Changing an antibody Fv against an archaeal VapC toxin

The target was an archaeal VapC family toxin of a type II toxin-antitoxin system: MSCWVRSAFLRSLSLRGCSGMSRVNFVLDTSVFIEHIVENAPFRSKAEELLRRGMRRETSVFVIPQVLSETLYVSSRIYRFAGVEEFNEKALEYVMWIAESFNVYDPVSLYVNAGELRKRLGIALTDCYVIASAEALGAKAVFARPEKEMLRVMGSVRDVVLFLAET

The starting antibody Fv, numbered sequentially along each chain, was: VH: QVQLVESGGGLVQPGRSLRLSCAASGFDYIELFDHWVRQVPGKGLEWVSGISYDGNLKVYADFVKGRFTIARDNAKNSLFLQMNSLRAEDTALYYCAKPIVIRDSDFIFEFVWGQGTTVTVSS VL: AIQMTQSPSSLSASVGDRVTITCRTSQTADNDLNWYQQKPGKAPKLLIYDASKLHSGVPSRFSGSGYGTDFTLTISSLQPEDFATYFCQQLGSGPRAFGQGTKVEIK

Here is the predicted structure of the unmutated complex.
């Protein structure tokens, strides 16, 4: 079989390159983009493959405006820490590339749904936006790794989240 | 939990050399640009040198240029400072400091510091 | 080269006093400014990051403010464990800059 996915969950939903199979859509958290831009990031190769497949339209990759804004802020500071002189310009170029390459998702219902998730789960609002977007799109919310807050609520979100660390 | 351990300090005569080491352990983090910082007792912190993760960009404070060399060995998670032609004014506590990004909901930018290693240069 | 100036260089205060330390930088730091506490023989300990945010485990009597070139660390009611030296640090792409320190001593 030419379609192979290592994640048990991904294997149950879709197979790469198989005609007529349901495709898994992805909503990417800021942490995925940060793994992509740092040469020594532990999950960089997984982030790169995910982004490459989205660019080739083998999967549908979504990004929300809140993640675009957060990615600009965080990547600009990372470039500054890494010694890049035009660090903010480099960060802006990267965020514009994301916005041009993938699907920007921003319906009004997202704001309500993310707020309700914040109230129910008590995790960071941006993470709530990513998860709420994934639920609405029938997609997976992709993060680099489960952090302390996410681990606390894993029982509530496990069927919608994916972690690069676990692929 | 991140730990940094400096070593290689000691008492040496002016004109001699020392090699400081800093071993990093205990975390999975984004590594960006590592530093040596020194502190004369009772005085402020002085930045000494820095090196990029790939080792291709090395920068030095003017007061050590030509005498000190920074290096890293990423396979061993180690940072080094070769100190040649030591002078009495190089007497200080030497720290390694590593910037990290804590990937929590806020993406915290923090420097992790070791406990320091003492260099004393005297006759 | 970035120059960082703390004021005052030292101060004497009593338990319960409000203490204010300022830091001025020759280049804008936006909000990329940290405050550290250092006790003799110990490495610096992070108190405030991003000019105003408390690091985990830091008591709420500590606060920071400022943006750009002028920054302030405030201790609202000084405690016995707060007698230490305080440093500001500007985060940047070039050589890192530190303030010269402010020593807070018991009166």
């Amino acid at each position: 079989m030419s379609c192979w996915v290592r994640s048990a969950f991904l294997r149950s939903l879709s197979l790469r390159g198989c005609s007529g199979m349901s495709r898994v859509n992805f909503v990417l958290d800021t942490s995925v983009f940060i793994e992509h831009i740092v040469e020594n990031a532990p999950f960089r190769s997984k982030a790169e493959e995910l982004l490459r497949r989205g660019m080739r339209r083998e999967t549908s990759v979504f990004v929300i405006p809140q993640v675009l804004s957060e990615t600009l802020y965080v990547s600009s500071r990372i470039y500054r820490f890494a010694g890049v002189e035009e660090f903010n310009e480099k960060a802006l170029e990267y965020v514009m590339w994301i916005a041009e390459s993938f699907n920007v998702y921003d319906p009004v219902s997202l704001y309500v749904n993310a707020g309700e998730l914040r109230k129910r789960l008590g995790i960071a609002l941006t993470d709530c936006y990513v998860i709420a977007s994934a639920e609405a799109l029938g997609a997976k919310a992709v993060f680099a790794r489960p952090e302390k807050e996410m681990l606390r609520v894993m029982g509530s979100v496990r069927d919608v989240v994916l972690f690069l660390a676990e692929t | 939990q991140v730990q940094l351990v400096e070593s290689g300090g000691g008492l040496v005569q002016p004109g001699r050399s020392l090699r400081l080491s800093c071993a990093a352990s205990g975390f999975d983090y984004i590594e960006l640009f590592d530093h040596w910082v020194r502190q004369v007792p009772g005085k402020g912190l002085e930045w000494v040198s820095g090196i990029s993760y790939d080792g291709n960009l090395k920068v030095y404070a003017d007061f050590v240029k030509g005498r000190f060399t920074i290096a890293r060995d990423n396979a061993k998670n180690s940072l080094f400072l070769q100190m040649n032609s030591l002078r009495a004014e190089d007497t200080a506590l030497y720290y390694c400091a590593k910037p990290i990004v804590i990937r929590d909901s806020d993406f915290i930018f923090e420097f992790v510091w070791g406990q320091g290693t003492t260099v004393t240069v005297s006759s | 080269a970035i120059q960082m100036t703390q004021s005052p260089s030292s101060l004497s205060a009593s338990v319960g006093d409000r203490v204010t330390i300022t830091c001025r930088t020759s280049q804008t730091a936006d909000n990329d400014l940290n405050w550290y506490q250092q006790k003799p023989g110990k490495a610096p300990k992070l108190l405030i990051y991003d000019a105003s945010k408390l690091h985990s485990g830091v008591p709420s009597r500590f606060s920071g403010s400022g943006y750009g070139t002028d920054f302030t660390l405030t201790i609202s009611s000084l405690q016995p464990e707060d007698f230490a030296t305080y440093f500001c640090q500007q985060l940047g792409s070039g050589p890192r800059a530190f303030g010269q320190g402010t020593k807070v001593e018991i009166k």

All structures and outcomes here were computed, and none was measured experimentally.

The first variant made light-chain Leu91Ile. The starting sequence could not be placed reliably on the target, so leucine's contacts were unknown. When it came to this change, predicted binding stayed about where it was. The placement remained uncertain, and the start stayed the parent sequence.

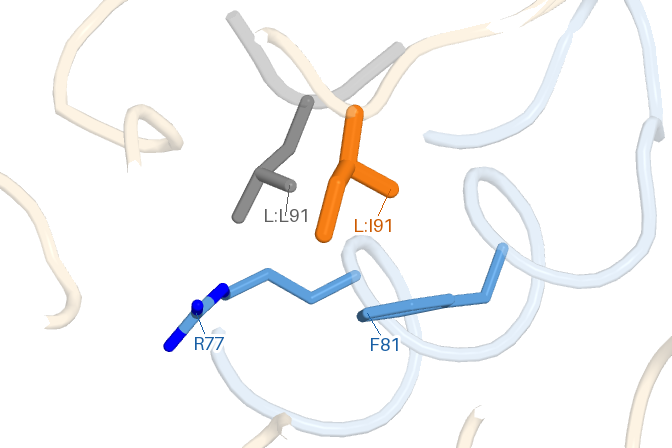
Light-chain Leu91Ile is shown with target Arg77 and Phe81, the old side chain gray, the new one orange and target residues blue. Here and below, any dashes link polar atoms that lie close in one sampled model; some don't hold up in repeat predictions, and the text doesn't count them.

Next came heavy-chain Phe33Leu with light-chain Asp32Tyr and Leu91Phe, all at positions without known partners. Edited this way, the antibody was expected to bind about as strongly, and the changes were dropped. Light-chain Tyr32 lay against target Arg77 and Arg80, light-chain Phe91 met target Phe81, and heavy-chain Leu33 grazed target Phe81 and Ala82. These contacts did not explain the lack of gain.

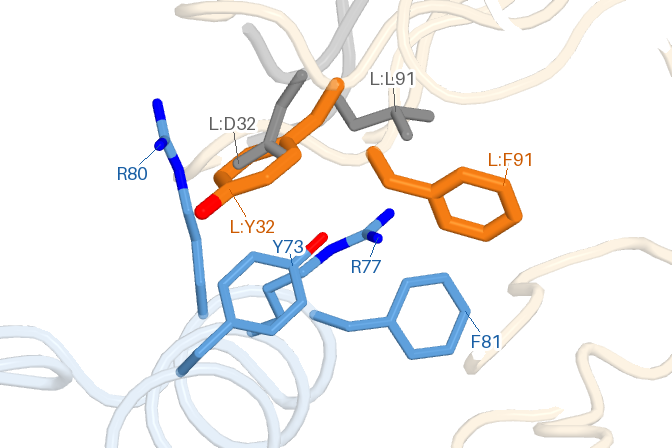
Light-chain Asp32Tyr and Leu91Phe are shown with target Tyr73, Arg77, Arg80 and Phe81.

Light-chain Leu91Lys put a positive charge into CDR-L3. The predicted call was reduced binding. No reliable contacts emerged, but the tolerance of isoleucine and phenylalanine suggested a preference for nonpolar side chains.

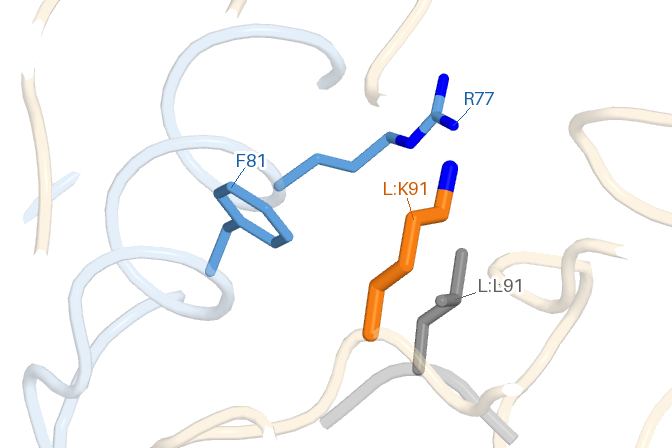
Light-chain Leu91Lys is shown with target Arg77 and Phe81.

Heavy-chain Asp28Glu lengthened an acidic CDR-H1 side chain by one carbon. With it, the antibody was predicted to bind much as before. Its placement stayed unresolved, and aspartate was kept.

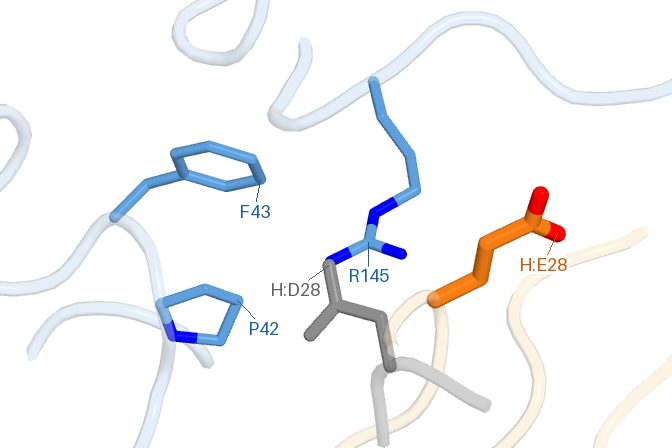
Heavy-chain Asp28Glu is shown with target Pro42, Phe43 and Arg145.

Heavy-chain Leu32Ile was paired with light-chain Gly92Leu, again without known starting contacts. The modelled binding outlook was negative, and no dependable complex emerged. Replacing glycine may have crowded or stiffened CDR-L3, though neither change was tried alone.

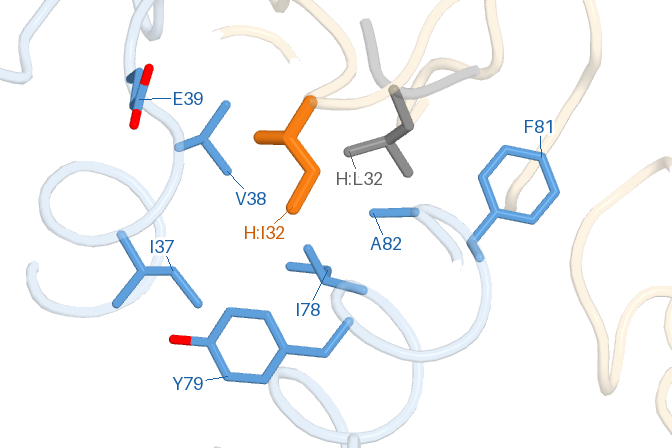
Heavy-chain Leu32Ile is shown with target Val38, Ile78, Phe81 and Ala82.

Heavy-chain Asp104Glu and Phe109Tyr lengthened an acid and added a hydroxyl in CDR-H3. The model said they weakened the interface. With neither antibody reliably placed, the cause was unclear.

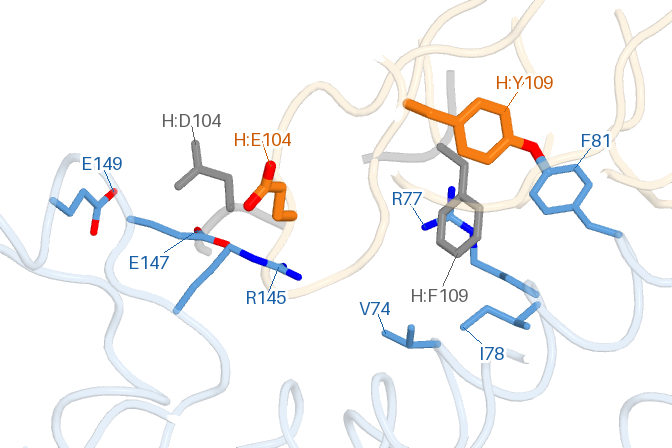
Heavy-chain Phe109Tyr and Asp104Glu are shown with target Arg77, Ile78, Phe81, Glu147 and Glu149.

Heavy-chain Ser105Glu and Phe107Asn made the same loop more polar. As for this pair, predicted binding got worse. There were no trustworthy contacts, and either the added charge or the lost ring could have been responsible.

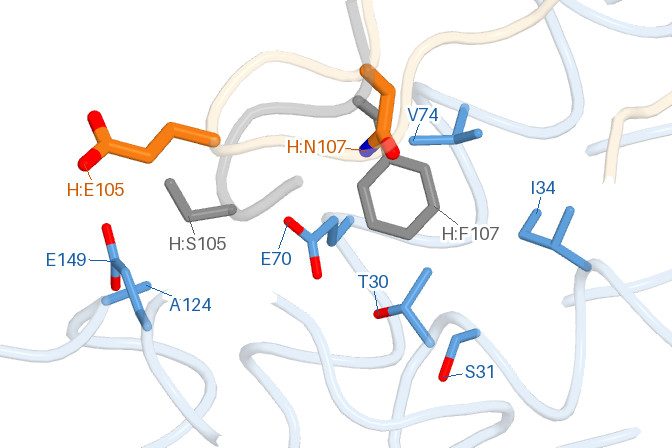
Heavy-chain Phe107Asn and Ser105Glu are shown with target Ile34, Glu70, Val74 and Glu149.

Heavy-chain Leu32Ile returned alongside heavy-chain Ser105Gly, still on the starting sequence. So edited, the antibody was expected to bind more strongly, and it became the parent sequence. Ile32 nestled against target Ile78, Phe81 and Ala82, while Gly105 made no consistent contact. Isoleucine may have suited that nonpolar patch, or glycine may have let CDR-H3 bend into place.

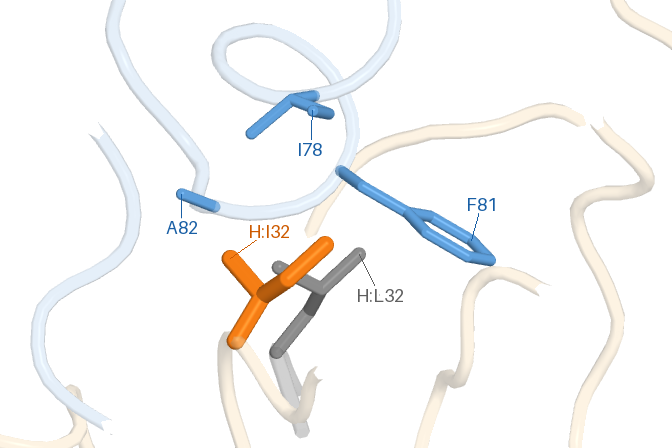
Heavy-chain Leu32Ile is shown with target Ile78, Phe81 and Ala82.

Heavy-chain Arg103Gln replaced an arginine that formed salt bridges with target Asp29 and Asp127. The prediction was reduced binding, so arginine stayed. Glutamine merely rested against target Glu147, suggesting that this acidic cluster needed a positive partner.

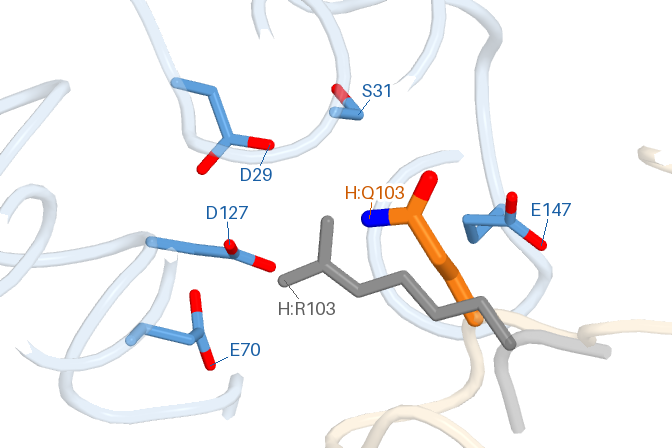
Heavy-chain Arg103Gln is shown with target Asp29, Asp127 and Glu147.

Heavy-chain Asp28Leu, Asp54Arg and Phe109Leu came together. Asp28 had made a backbone hydrogen bond to target Arg145, Asp54 had sat beside the like-charged target Glu39, and Phe109 had covered target Arg77, Ile78 and Phe81. With all three changes, the antibody was predicted to bind about as before, and the parent sequence stood. Arg54 formed a salt bridge with target Glu39, but Leu28 had no steady partner and Leu109 lost target Ile78. Gains, including some elsewhere, may have offset losses.

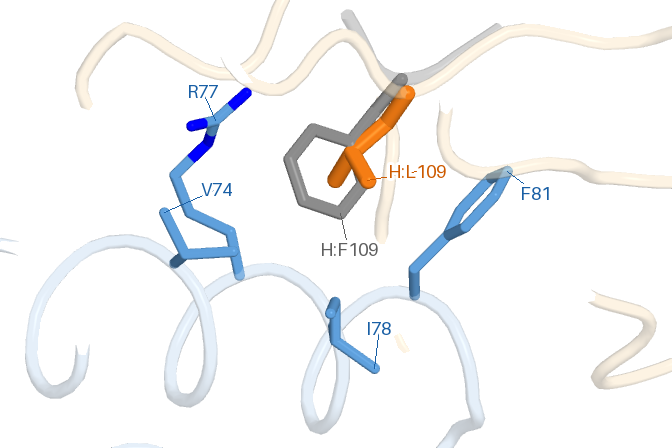
Heavy-chain Phe109Leu is shown with target Val74, Arg77, Ile78 and Phe81.

Heavy-chain Phe107Met was combined with light-chain Asn31His and Ser93Gln. The phenylalanine had pressed against target Thr30, Ile34, Glu70 and Val74, whereas both light-chain residues only skimmed the target. The computed binding outlook was strongly negative, and the antibody could no longer be placed reliably. Losing a rigid, well-seated ring was a plausible cause, although it was not isolated.

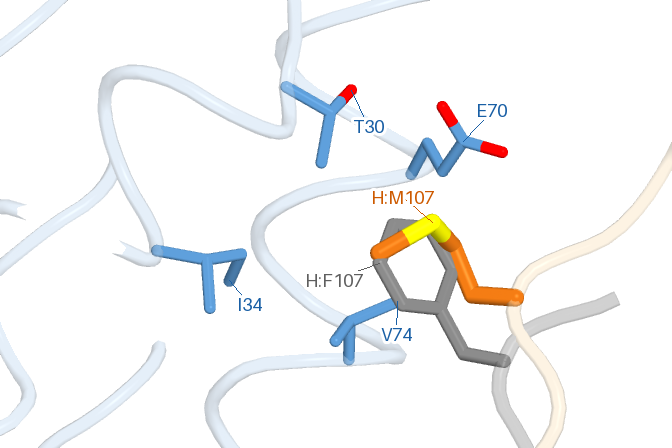
Heavy-chain Phe107Met is shown with target Thr30, Ile34, Glu70 and Val74.

Heavy-chain Pro99Phe replaced a proline touching target Phe81 at the base of CDR-H3. The model said this greatly strengthened the interface, and the variant became the parent sequence. Phe99 met the same residue, perhaps with broader ring-to-ring contact. Heavy-chain Asp28 gained a salt bridge with target Arg145, and heavy-chain Ile30 reached target Ile34 and Glu35. Other contacts vanished, including heavy-chain Phe111 against target Phe81, so the change may also have reseated the loops.

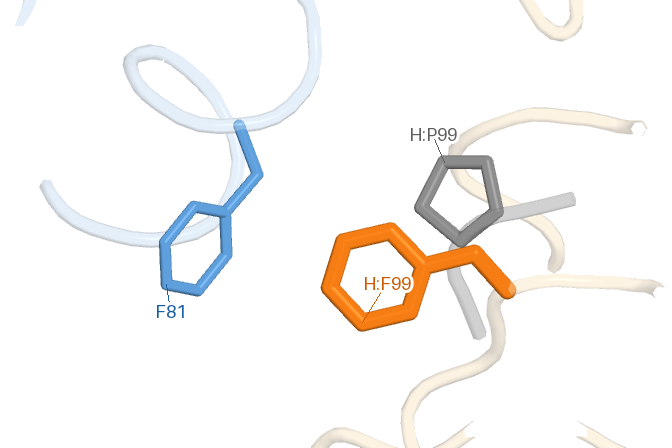
Heavy-chain Pro99Phe is shown with target Phe81.

Heavy-chain Arg103Lys came with light-chain Leu91Ile and Gly94Phe. The arginine had by now bridged target Asp29, Glu70, Asp127 and Glu147, the leucine touched target Phe81, and the glycine had no steady partner. When it came to this trio, predicted binding got better, and all three entered the parent sequence. Lys103 kept every bridge except that to target Glu70, Ile91 stayed on target Phe81, and Phe94 brushed target Phe81 and Gly83. Heavy-chain Asp104 also gained a hydrogen bond to the backbone of target Lys148. Keeping the charge probably made lysine acceptable where glutamine was not, but no single change could take the credit.

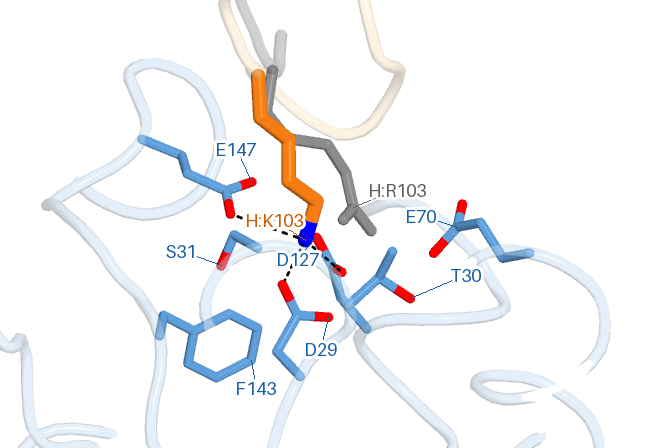
Heavy-chain Arg103Lys is shown with target Asp29, Glu70, Asp127 and Glu147.

Heavy-chain Glu31Asp and Leu57Tyr altered a glutamate grazing target Val38 and Asn40 and a leucine resting on target Gly83. Edited this way, the antibody was expected to bind less strongly. Both positions kept their partners, leaving the loss largely unexplained, though heavy-chain Asp54 now approached target Glu39, a possible repulsion.

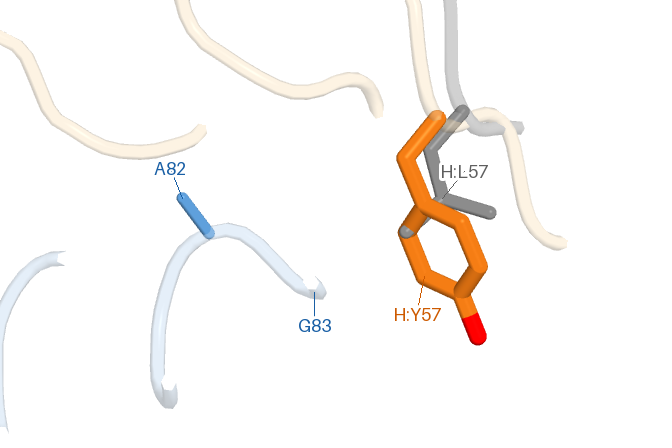
Heavy-chain Leu57Tyr is shown with target Ala82 and Gly83.

Heavy-chain Glu31Ser, Phe107Tyr and Phe109Tyr followed. Glu31 had been peripheral, while the rings lay on target helices, Phe107 around Ile34 and Val74 and Phe109 around Ile78. With these changes, the antibody was predicted to bind less avidly. Ser31 stayed peripheral, Tyr107 hydrogen-bonded to the backbone of target Ser31 but lost target Ile34, and Tyr109 lost target Ile78. The salt bridge from heavy-chain Asp28 also disappeared. The hydroxyls may have fitted poorly against these nonpolar surfaces.

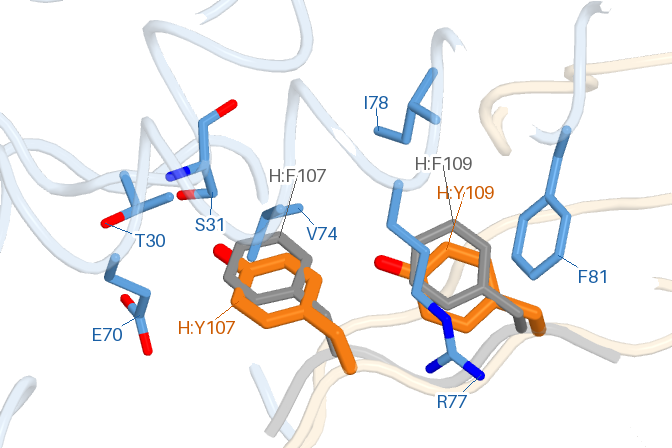
Heavy-chain Phe107Tyr and Phe109Tyr are shown with target Ser31, Val74, Ile78 and Phe81.

Heavy-chain Tyr29Phe and Gly105Asp were joined by light-chain Asp32His. Tyr29 had grazed target Pro42, the Gly105 backbone had hydrogen-bonded to target Glu147, and Asp32 had formed salt bridges with target Arg77 and Arg80. The predicted binding outlook was negative. Phe29 remained marginal, Asp105 lost the backbone bond, and His32 exchanged the bridges for hydrogen bonds and packing. Removing an acid beside arginines while adding one near target Glu149 may have worsened the charge match.

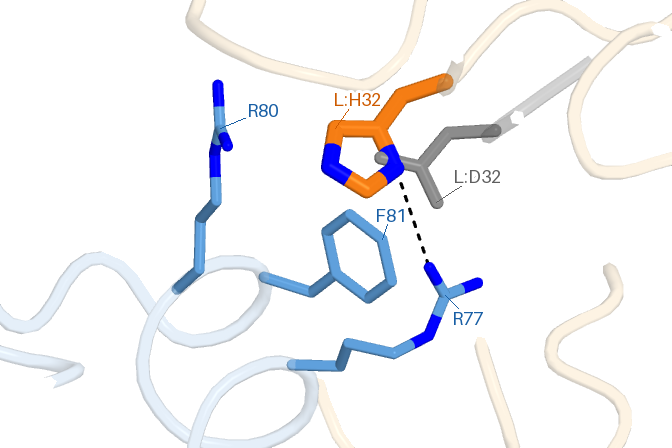
Light-chain Asp32His is shown with target Arg77, Arg80 and Phe81.

Heavy-chain Ile30Thr replaced a side chain lying against target Ile34, Glu35, Val38 and Ala41. The model said the interface stayed about as strong, and isoleucine was kept. Threonine lost target Ile34 but hydrogen-bonded to target Glu35, apparently an even trade.

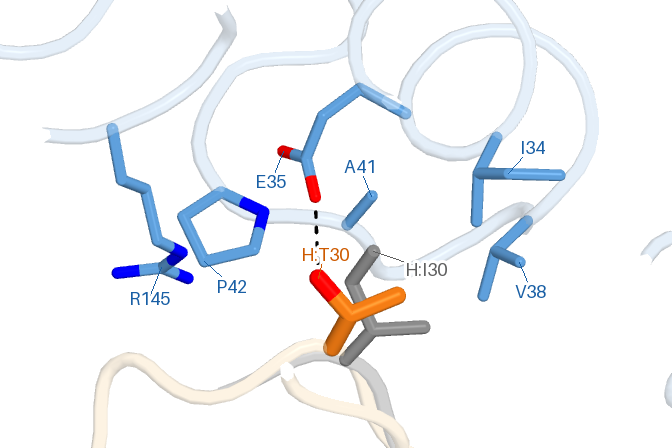
Heavy-chain Ile30Thr is shown with target Ile34, Glu35, Val38 and Ala41.

The best design, predicted to bind far better than the start, carried heavy-chain Leu32Ile, Pro99Phe, Arg103Lys and Ser105Gly with light-chain Leu91Ile and Gly94Phe: VH: QVQLVESGGGLVQPGRSLRLSCAASGFDYIEIFDHWVRQVPGKGLEWVSGISYDGNLKVYADFVKGRFTIARDNAKNSLFLQMNSLRAEDTALYYCAKFIVIKDGDFIFEFVWGQGTTVTVSS VL: AIQMTQSPSSLSASVGDRVTITCRTSQTADNDLNWYQQKPGKAPKLLIYDASKLHSGVPSRFSGSGYGTDFTLTISSLQPEDFATYFCQQIGSFPRAFGQGTKVEIK

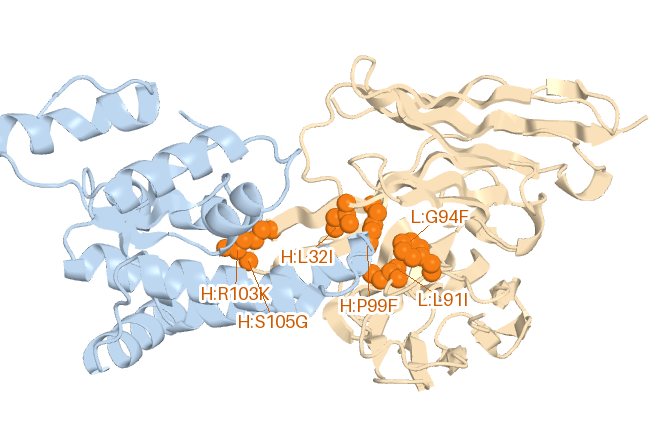
The final complex is shown with the target pale blue, the antibody pale orange and side chains differing from the start as orange spheres.

Overall, the predictions favored surrounding target Phe81 with nonpolar side chains, namely heavy-chain Ile32, Phe99 and Phe109 and light-chain Ile91. Of these, only Phe99 was shown to help on its own. Heavy-chain Phe107 covered the helical surface around target Ile34 and Val74, while heavy-chain position 30 accepted isoleucine or threonine.

They also favored complementary charges: lysine or arginine at heavy-chain 103 for target Asp29, Asp127 and Glu147, light-chain Asp32 and Asp50 for the patch formed by target Arg77 and Arg80, and heavy-chain Asp28 for target Arg145. Glycines at heavy-chain 105 and light-chain 92 supplied backbone hydrogen bonds.

The clearest things to avoid were removing the charge at heavy-chain 103 and putting lysine at light-chain 91. Less certainly, because those changes came in groups, the predictions disfavored replacing heavy-chain Phe107 or light-chain Asp32, and placing tyrosine at heavy-chain 109, an acid at heavy-chain 105 or leucine at light-chain 92.